# An antibody Fv against lactoylglutathione lyase

The binder covers a stretch of β-sheet on lactoylglutathione lyase from Euryarchaeota, together with loops beside it, a surface that mixes hydrophobic side chains with a few charged ones. Every structure and every effect on binding described here is a computed prediction, not a measurement.

Target sequence: MPTIVHFDLPADDLERAKKFYENLFDWKFNKVPMPTPFYLIETKDHEGNQGVRGGMGKRMLPAQTISNYIDVASVDEYLAKVKKLGGNIIMPKTAVSGWGYLAICVDTENNKFGLWEEDKNAK

Starting design: VH: QVQLVESGGGVVQPGRSLRLSCAASGFTSGGPITHWVRQAPGKGLEWVALIVPVEDETYYADSVKGRFTISRDNSKNTVYLQVNTLRAEDTALYYCARSPPTFFFQYNFAMAYWGQGTLVTVSS VL: QSVLTQPPSVSAAPGQMVTISCSGSSSLIEDNYFSWYQHLPGTAPKLLIYDDSYRASGIPDRFSGSKSGTSVTLGITGLQTGDEADYYCGTWDTSSTVFVFGGGTKLTVL

This is the structural model for those sequences.
């Protein structure tokens, strides 16, 4: 059963947001070595096991908010299902080189969500 | 490869309207930001408007707000600029430009792909 | 008011180096990511640099971008006569939700 494996966290001030969540939930932030500041987020459940991971980047559009990404075995298969079920595809299957495939969809309620297919051979 | 072709320019009188088109090969409805940029004779580049397909949002320069409308038709891979109530100062070569695809939180507003432009001349 | 200021013109001899500045308010420069464009007469503009310092595909490493304080800078080394063009900085201003170009700089290679 596909589940949420990643969340997007937009922030106007990355260091302020990092400090907030570190102090509130003890989340761990790992800066990616890129010219555009970006953090990977590690979380733990109440038993200390790895929780859902996230990414935090600069808010570029005022409408950006937290978005969820669901892990699927095949983005192609689920894009077909999304259309059949009355959703829409906003960003089609796109390779994230060396990591996998991503797509962005809208459900019947105008909520945006992502599809993620892990594939280390994605090009 | 992405290719952008503008059309719909022409000579029109002040107060009239035109619809400019930006047809894309490889353009997707969920993908890149599309901009309209113009250059008046002897002037620099002026950003006009953009559409963000993922958020289905539009943004405009103050100089055109209320007069110009950007829209899209995903079935034709085309972005439109409706230019209403034209003024002499709207005379320019109008380019469409497209950003690279977005990944995760990485909206990119850089204009990586450009068309060759369509000329709008507002003359009485 | 989001404004980017560039020198109207710069010049240098073939083989030399030139820099082109792009200035704005500290928040505009600090909070946003910059791109640079080359505009040769009779052609469409071409992306040189994005995200302050990344070269676009096919752009030689003699073009570079940097950011410091209240300005961003395009550097061009090993100048060639074919580099004679207008150059524009640009950014998406997240605070005002508009894209802003600088006024442009004409580079003359003498």

Binder residues are labelled HC (heavy chain) or LC (light chain), and unlabelled residues are the target's. Numbering is sequential along each chain and follows no antibody scheme.

At the outset, CDR-H3 reaches the sheet near Asp8 and Tyr69, while CDR-H2 meets Ile90, Ile104 and Lys112. Both chains surround Met60 and Leu61, and the light chain also lies against the Pro35 loop.

## The rim and the Met60 loop

Trial 1 puts serine in place of HC Gly30, glycine in place of HC Pro53 and asparagine in place of LC Asp31. The originals only graze the target, at Met91 and Pro92, at Ile90 and at Lys58, respectively. The predicted effect is neutral, so the start remains the working design. The asparagine makes a backbone hydrogen bond with Lys58, but neither the serine nor the glycine finds a firm contact.

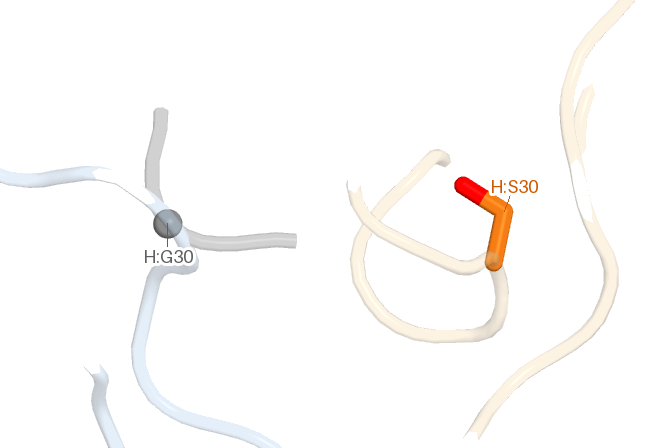
Serine in place of HC Gly30, with the old binder laid onto the new pose and no target residue near enough to draw; close-ups show old side chains gray, new ones orange and target residues blue. These views use one predicted model apiece and draw its polar contacts as dashes; some don't hold up in repeat predictions, and the text doesn't count them.

Trial 2 introduces tryptophan in place of HC Tyr107, which lies against Met60, Leu61 and Gln64, of LC Asp31, near Lys58, and of LC Thr97, on Pro62. Predicted binding is essentially unchanged, and nothing is kept. LC Trp97 spreads over Met60 to Pro62 and LC Trp31 reaches Asp13, but HC Trp107 holds only Leu61. Gains and losses probably cancel.

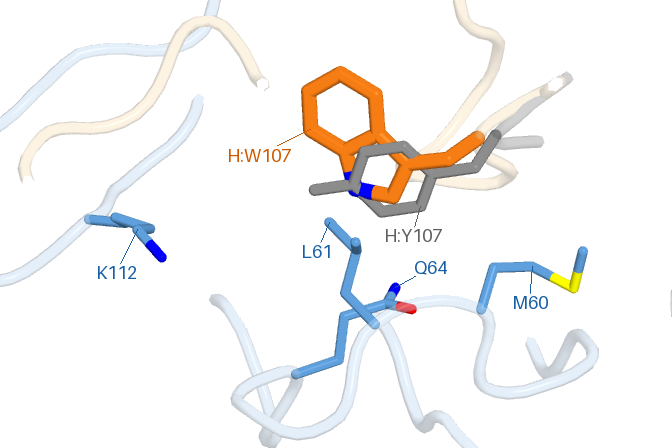
Tryptophan in place of HC Tyr107, with Met60, Leu61, Gln64 and Lys112.

In trial 3, valine goes in place of HC Gly30, near Met91, and phenylalanine in place of both HC Glu55 and LC Trp92. The glutamate forms a salt bridge with Lys112, the tryptophan hydrogen-bonds to the Met60 backbone, and both touch Leu61. The set is computed to be unfavorable. Valine settles on Met91 and Pro92, but phenylalanine can supply neither the charge nor the indole NH, and the loss of both polar links likely outweighs that gain.

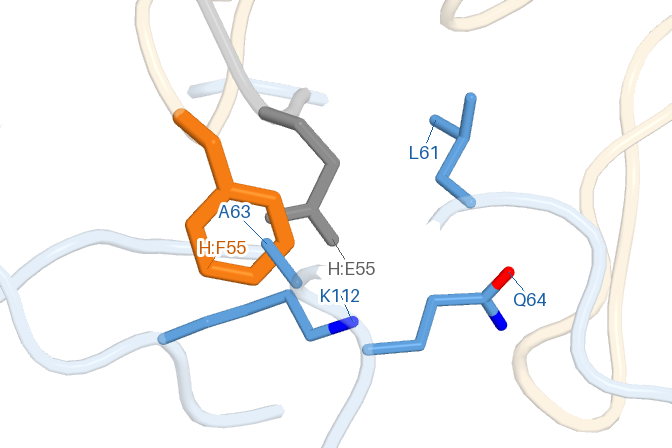
Phenylalanine in place of HC Glu55, with Leu61, Ala63, Gln64 and Lys112.

## The sheet around Asp8

Trial 4 places threonine in place of HC Phe105, which rests on Asp8, and phenylalanine in place of HC Gln106, which just brushes Met34. It adds tryptophan in place of LC Phe99, which has no stable target contact. These mutations are predicted to improve binding, and all three enter the working design.

HC Thr105 hydrogen-bonds to Asp8, makes backbone hydrogen bonds with Asp8 and Gln64, and touches Ile104. HC Phe106 lies against Asp8, Leu9, Phe38 and the strand from Gly55 to Gly57, while LC Trp99 stays off the target. A hydroxyl suits a carboxylate better than a phenyl ring does, and glycines leave a flat floor for an aromatic. Both plausibly help, though neither is tested alone.

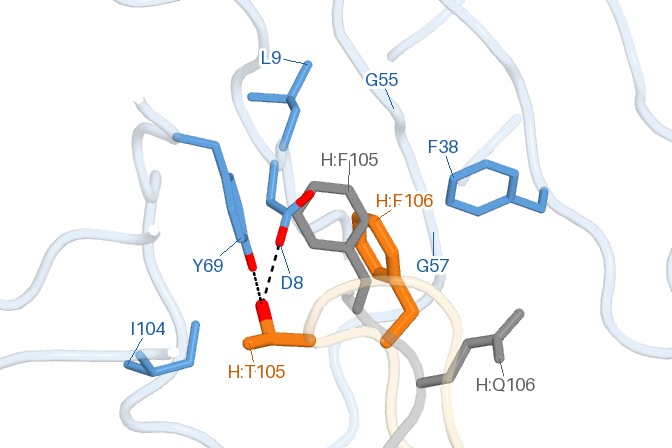
Threonine in place of HC Phe105 and phenylalanine in place of HC Gln106, with Asp8, Leu9, Phe38, Gly55, Gly57 and Ile104.

## The Pro35 loop and Lys58

Trial 5 tries threonine in place of HC Glu55, the partner of Lys112, and aspartate in place of both LC Tyr33 and LC Tyr54. The first tyrosine covers Thr36, Pro37, Lys58 and Met60, and the second covers Pro35. The predicted effect is strongly negative. All three new residues hardly reach the target, and LC Asp51 loses its hydrogen bond to Thr36. Short carboxylates are probably poor substitutes for rings against prolines, and the salt bridge is gone too.

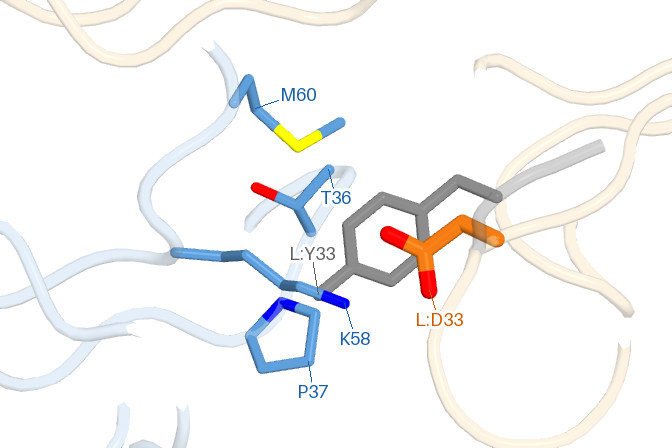
Aspartate in place of LC Tyr33, with Thr36, Pro37, Lys58 and Met60.

Trial 6 has isoleucine in place of that same LC Tyr33, glutamine in place of LC Asp31, now in a backbone hydrogen bond with Lys58, and threonine in place of HC Tyr107, on Leu61 and Gln64. Together they are predicted to impair binding. Glutamine preserves the bond, but isoleucine retains only Met60 and threonine makes just glancing contact. HC Thr105 also loses its backbone bonds, suggesting that the missing rings help seat CDR-H3.

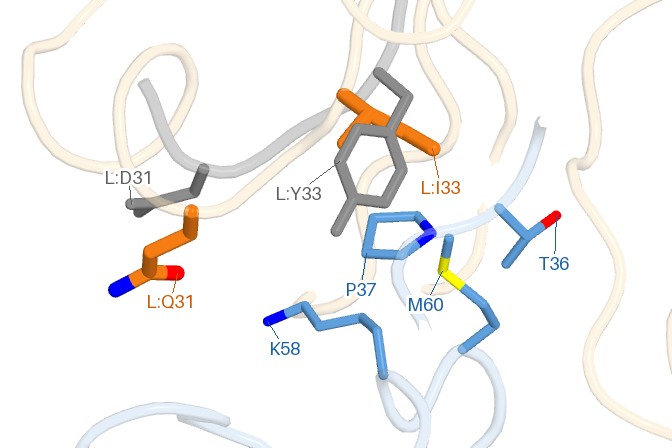
Isoleucine in place of LC Tyr33 and glutamine in place of LC Asp31, with Thr36, Pro37, Lys58 and Met60.

## CDR-H3 across the sheet and loops

HC Phe104 sits among His6, Tyr69, Leu102 and Trp116. Trial 7 puts leucine in its place, with histidine in place of HC Tyr107, on Leu61 and Gln64, and arginine in place of LC Asp51, which touches Pro35 and bonds to Thr36. The combination is computed to be highly unfavorable. No reliable pose emerges, so there are no contacts to explain the result.

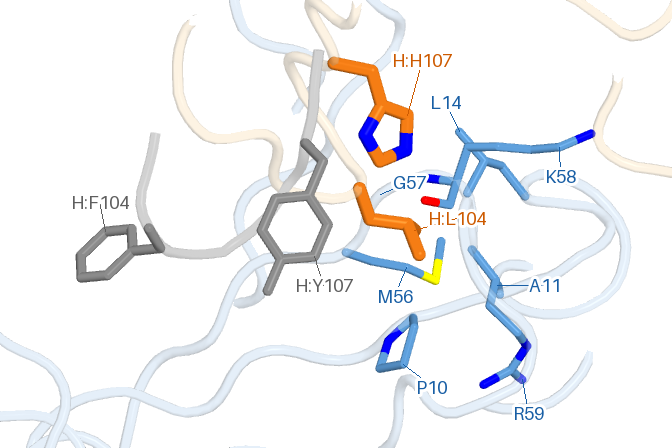
Leucine in place of HC Phe104 and histidine in place of HC Tyr107, laid onto the earlier pose, with Pro10, Met56, Gly57, Lys58 and Arg59.

Trial 8 revisits two of those sites, with valine in place of HC Phe104 and serine in place of LC Asp51, and adds tryptophan in place of HC Phe109, which contacts Met60 and Leu61. This is predicted to impair binding severely, again without a trustworthy pose. Both trials shrink HC Phe104 and remove LC Asp51, so either may matter, but their effects cannot be separated.

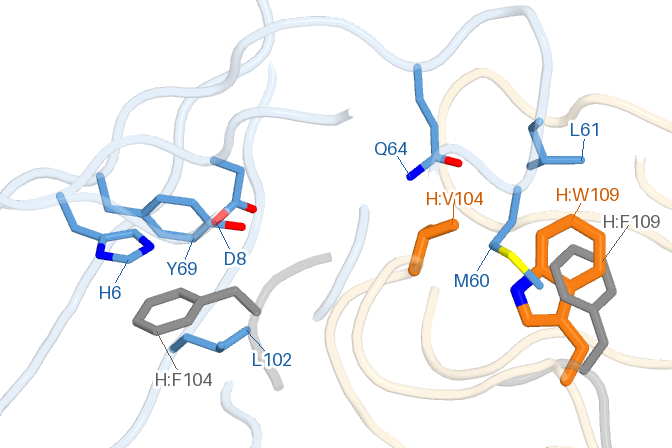
Valine in place of HC Phe104 and tryptophan in place of HC Phe109, laid onto the earlier pose, with His6, Met60, Leu61, Tyr69 and Leu102.

Trial 9 uses threonine in place of HC Tyr107 and leucine in place of HC Phe109, both neighbors of Leu61, and proline in place of framework residue LC Tyr50, on Pro35. The predicted effect is negative. The pose shifts: threonine hydrogen-bonds to Gln64, leucine keeps only Met60, and proline loses touch with the target. One new bond apparently cannot repay the lost aromatic packing.

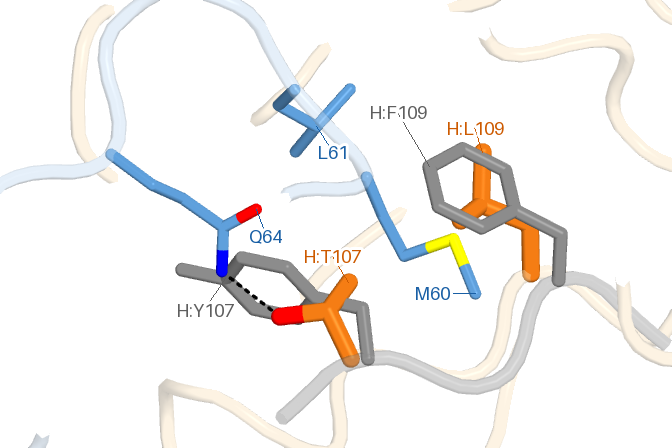
Threonine in place of HC Tyr107 and leucine in place of HC Phe109, with Met60, Leu61 and Gln64.

Trial 10 sets aspartate in place of HC Thr105, the partner of Asp8, isoleucine in place of HC Tyr107, on Leu61 and Gln64, and methionine in place of LC Trp92, bonded to the Met60 backbone. The computed result is very unfavorable, and the pose is too uncertain to read. Repulsion from Asp8 is one possible cause, alongside the removal of two rings.

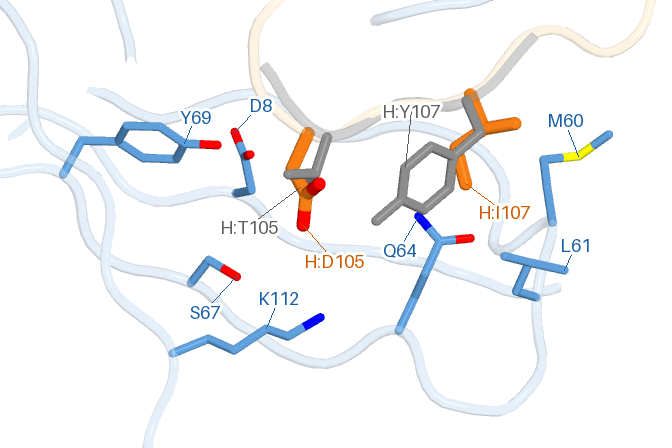
Aspartate in place of HC Thr105 and isoleucine in place of HC Tyr107, with Asp8, Met60, Leu61 and Gln64.

In trial 11, tryptophan stands in place of both HC Thr105, at Asp8, and HC Phe106, on the Gly55 strand, with glutamine in place of LC Thr94, on Met60. A large impairment of binding is predicted. HC Trp105 touches Asp8 and Phe38 without the hydrogen bonds, HC Trp106 leaves the strand for Met34, Thr36 and Phe38, and the glutamine only skims its loop. The site seems too tight for two indoles.

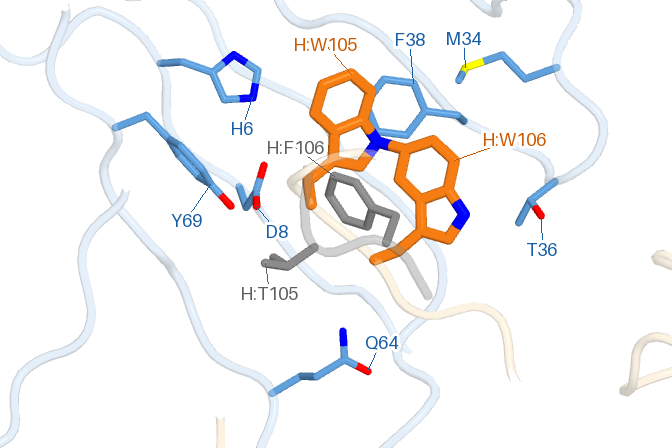
Tryptophan in place of HC Thr105 and HC Phe106, with Asp8, Met34, Thr36 and Phe38.

Trial 12 makes milder mutations: aspartate in place of HC Glu55, paired with Lys112, leucine in place of HC Phe106, over the glycines, and histidine in place of LC Tyr33, which spans Thr36 to Met60. They are computed to be unfavorable. In a shifted pose, aspartate bonds to Asn110 instead of Lys112, leucine contacts just Met34 and Phe38, and histidine just Thr36. Reach and shape appear to matter as well as charge or hydrophobicity.

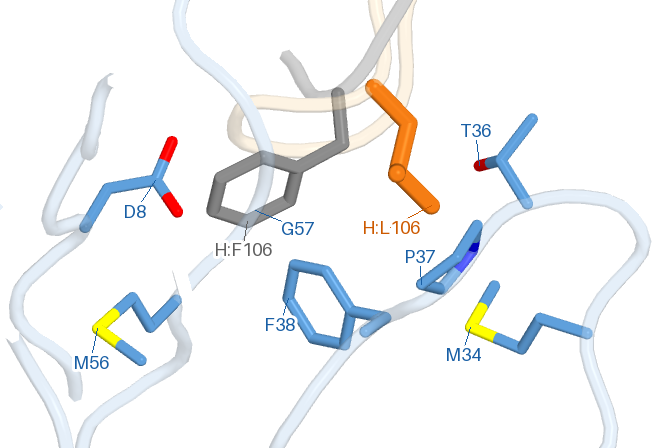
Leucine in place of HC Phe106, with Asp8, Met34, Phe38, Met56 and Gly57.

Trial 13 combines valine in place of HC Glu55, at Lys112, glycine in place of HC Phe104, by Tyr69 and Trp116, and aspartate in place of HC Thr105, at Asp8. The predicted effect is negative. Valine and glycine make little contact. The aspartate forms backbone bonds, a hydrogen bond to Ser67 and its own salt bridge with Lys112, but sits close to the like charge of Asp8. It can therefore be accommodated, though its bonds seemingly fail to offset that repulsion and the lost packing.

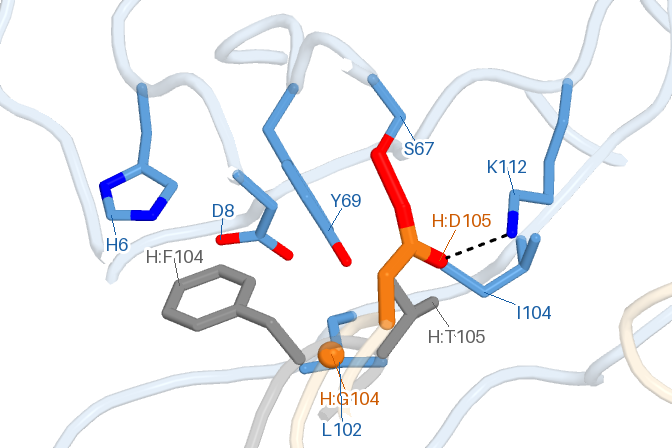
Aspartate in place of HC Thr105 and glycine in place of HC Phe104, with His6, Asp8, Ser67, Tyr69 and Lys112.

## The light-chain edge and the Ile90 strand

Trial 14 puts phenylalanine in place of LC Tyr54, on Pro35, isoleucine in place of LC Trp92, on Met60 and Leu61, and glutamine in place of LC Thr94, on Met60. The trio is predicted to impair binding. Phenylalanine and glutamine maintain their contacts, but isoleucine scarcely meets Met60, and the bonds to Lys58 and Lys112 disappear. Losing the tryptophan is the likeliest cause.

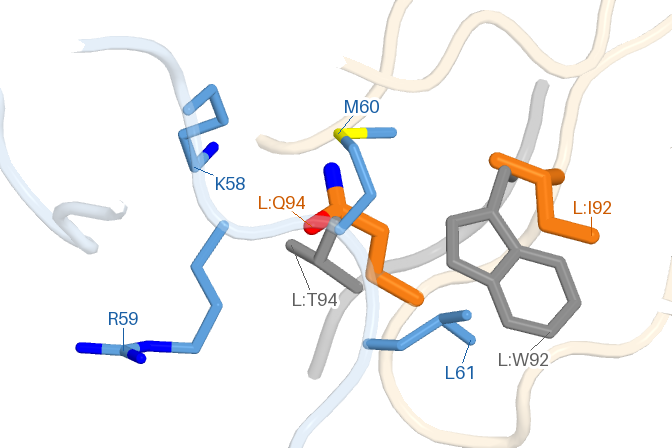
Glutamine in place of LC Thr94 and isoleucine in place of LC Trp92, with Lys58, Arg59, Met60 and Leu61.

Trial 15 brings tyrosine in place of HC Gly31, proline in place of HC Ile33 and leucine in place of HC Pro100, none of which touches the target consistently. The predicted effect is positive, and all three are kept. Tyrosine covers Ile90 and Pro92, a hydrophobic patch suited to a ring. The other two remain off the target but may adjust the loops, since HC Phe106 gains Pro10, and HC Tyr107 and LC Trp92 both pack against Met60. The credit cannot be divided.

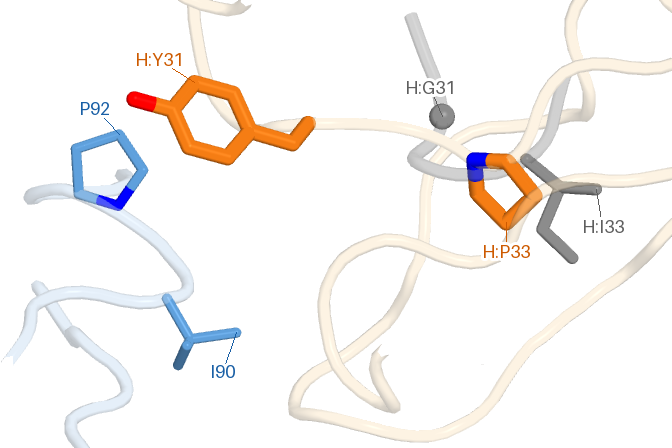
Tyrosine in place of HC Gly31 and proline in place of HC Ile33, with the old binder laid onto the new pose, beside Ile90 and Pro92.

## The whole interface

The best design carries the mutations of trials 4 and 15. It is predicted to bind far better than the start, with moderate confidence in the modelled interface.

Final design: VH: QVQLVESGGGVVQPGRSLRLSCAASGFTSGYPPTHWVRQAPGKGLEWVALIVPVEDETYYADSVKGRFTISRDNSKNTVYLQVNTLRAEDTALYYCARSLPTFFTFYNFAMAYWGQGTLVTVSS VL: QSVLTQPPSVSAAPGQMVTISCSGSSSLIEDNYFSWYQHLPGTAPKLLIYDDSYRASGIPDRFSGSKSGTSVTLGITGLQTGDEADYYCGTWDTSSTVWVFGGGTKLTVL

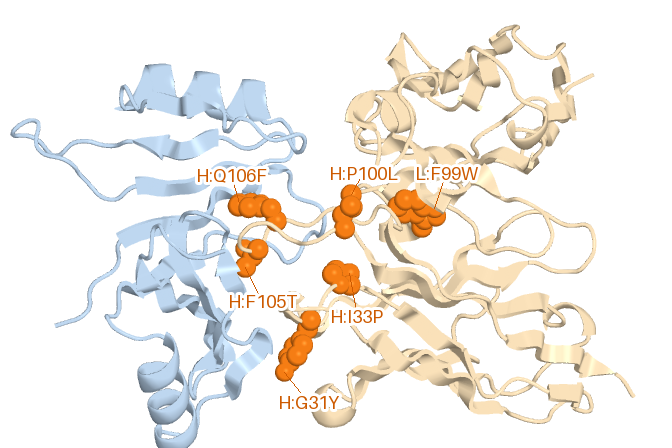
The final complex, with the target pale blue, the binder pale orange and side chains that differ from the start as orange spheres.

Since mutations come in groups, these preferences are inferences. On the sheet, the predictions favor a small, neutral hydrogen-bonding residue facing Asp8, as HC Thr105 does, flanked by HC Phe104 against Tyr69 and Trp116 and HC Phe106 over the glycine strand. Around Met60 and Leu61 they favor large aromatics: HC Tyr107, HC Phe109 and LC Trp92 with its bond to the backbone. They also favor rings against the target's prolines, as with LC Tyr33 and HC Tyr31, and a carboxylate long enough to reach Lys112, as with HC Glu55.

The predictions disfavor an acid or a bulky indole facing Asp8, crowding over the glycines, trimming the contact aromatics to smaller side chains, and giving up the polar links to Lys112, Thr36 and the Met60 backbone.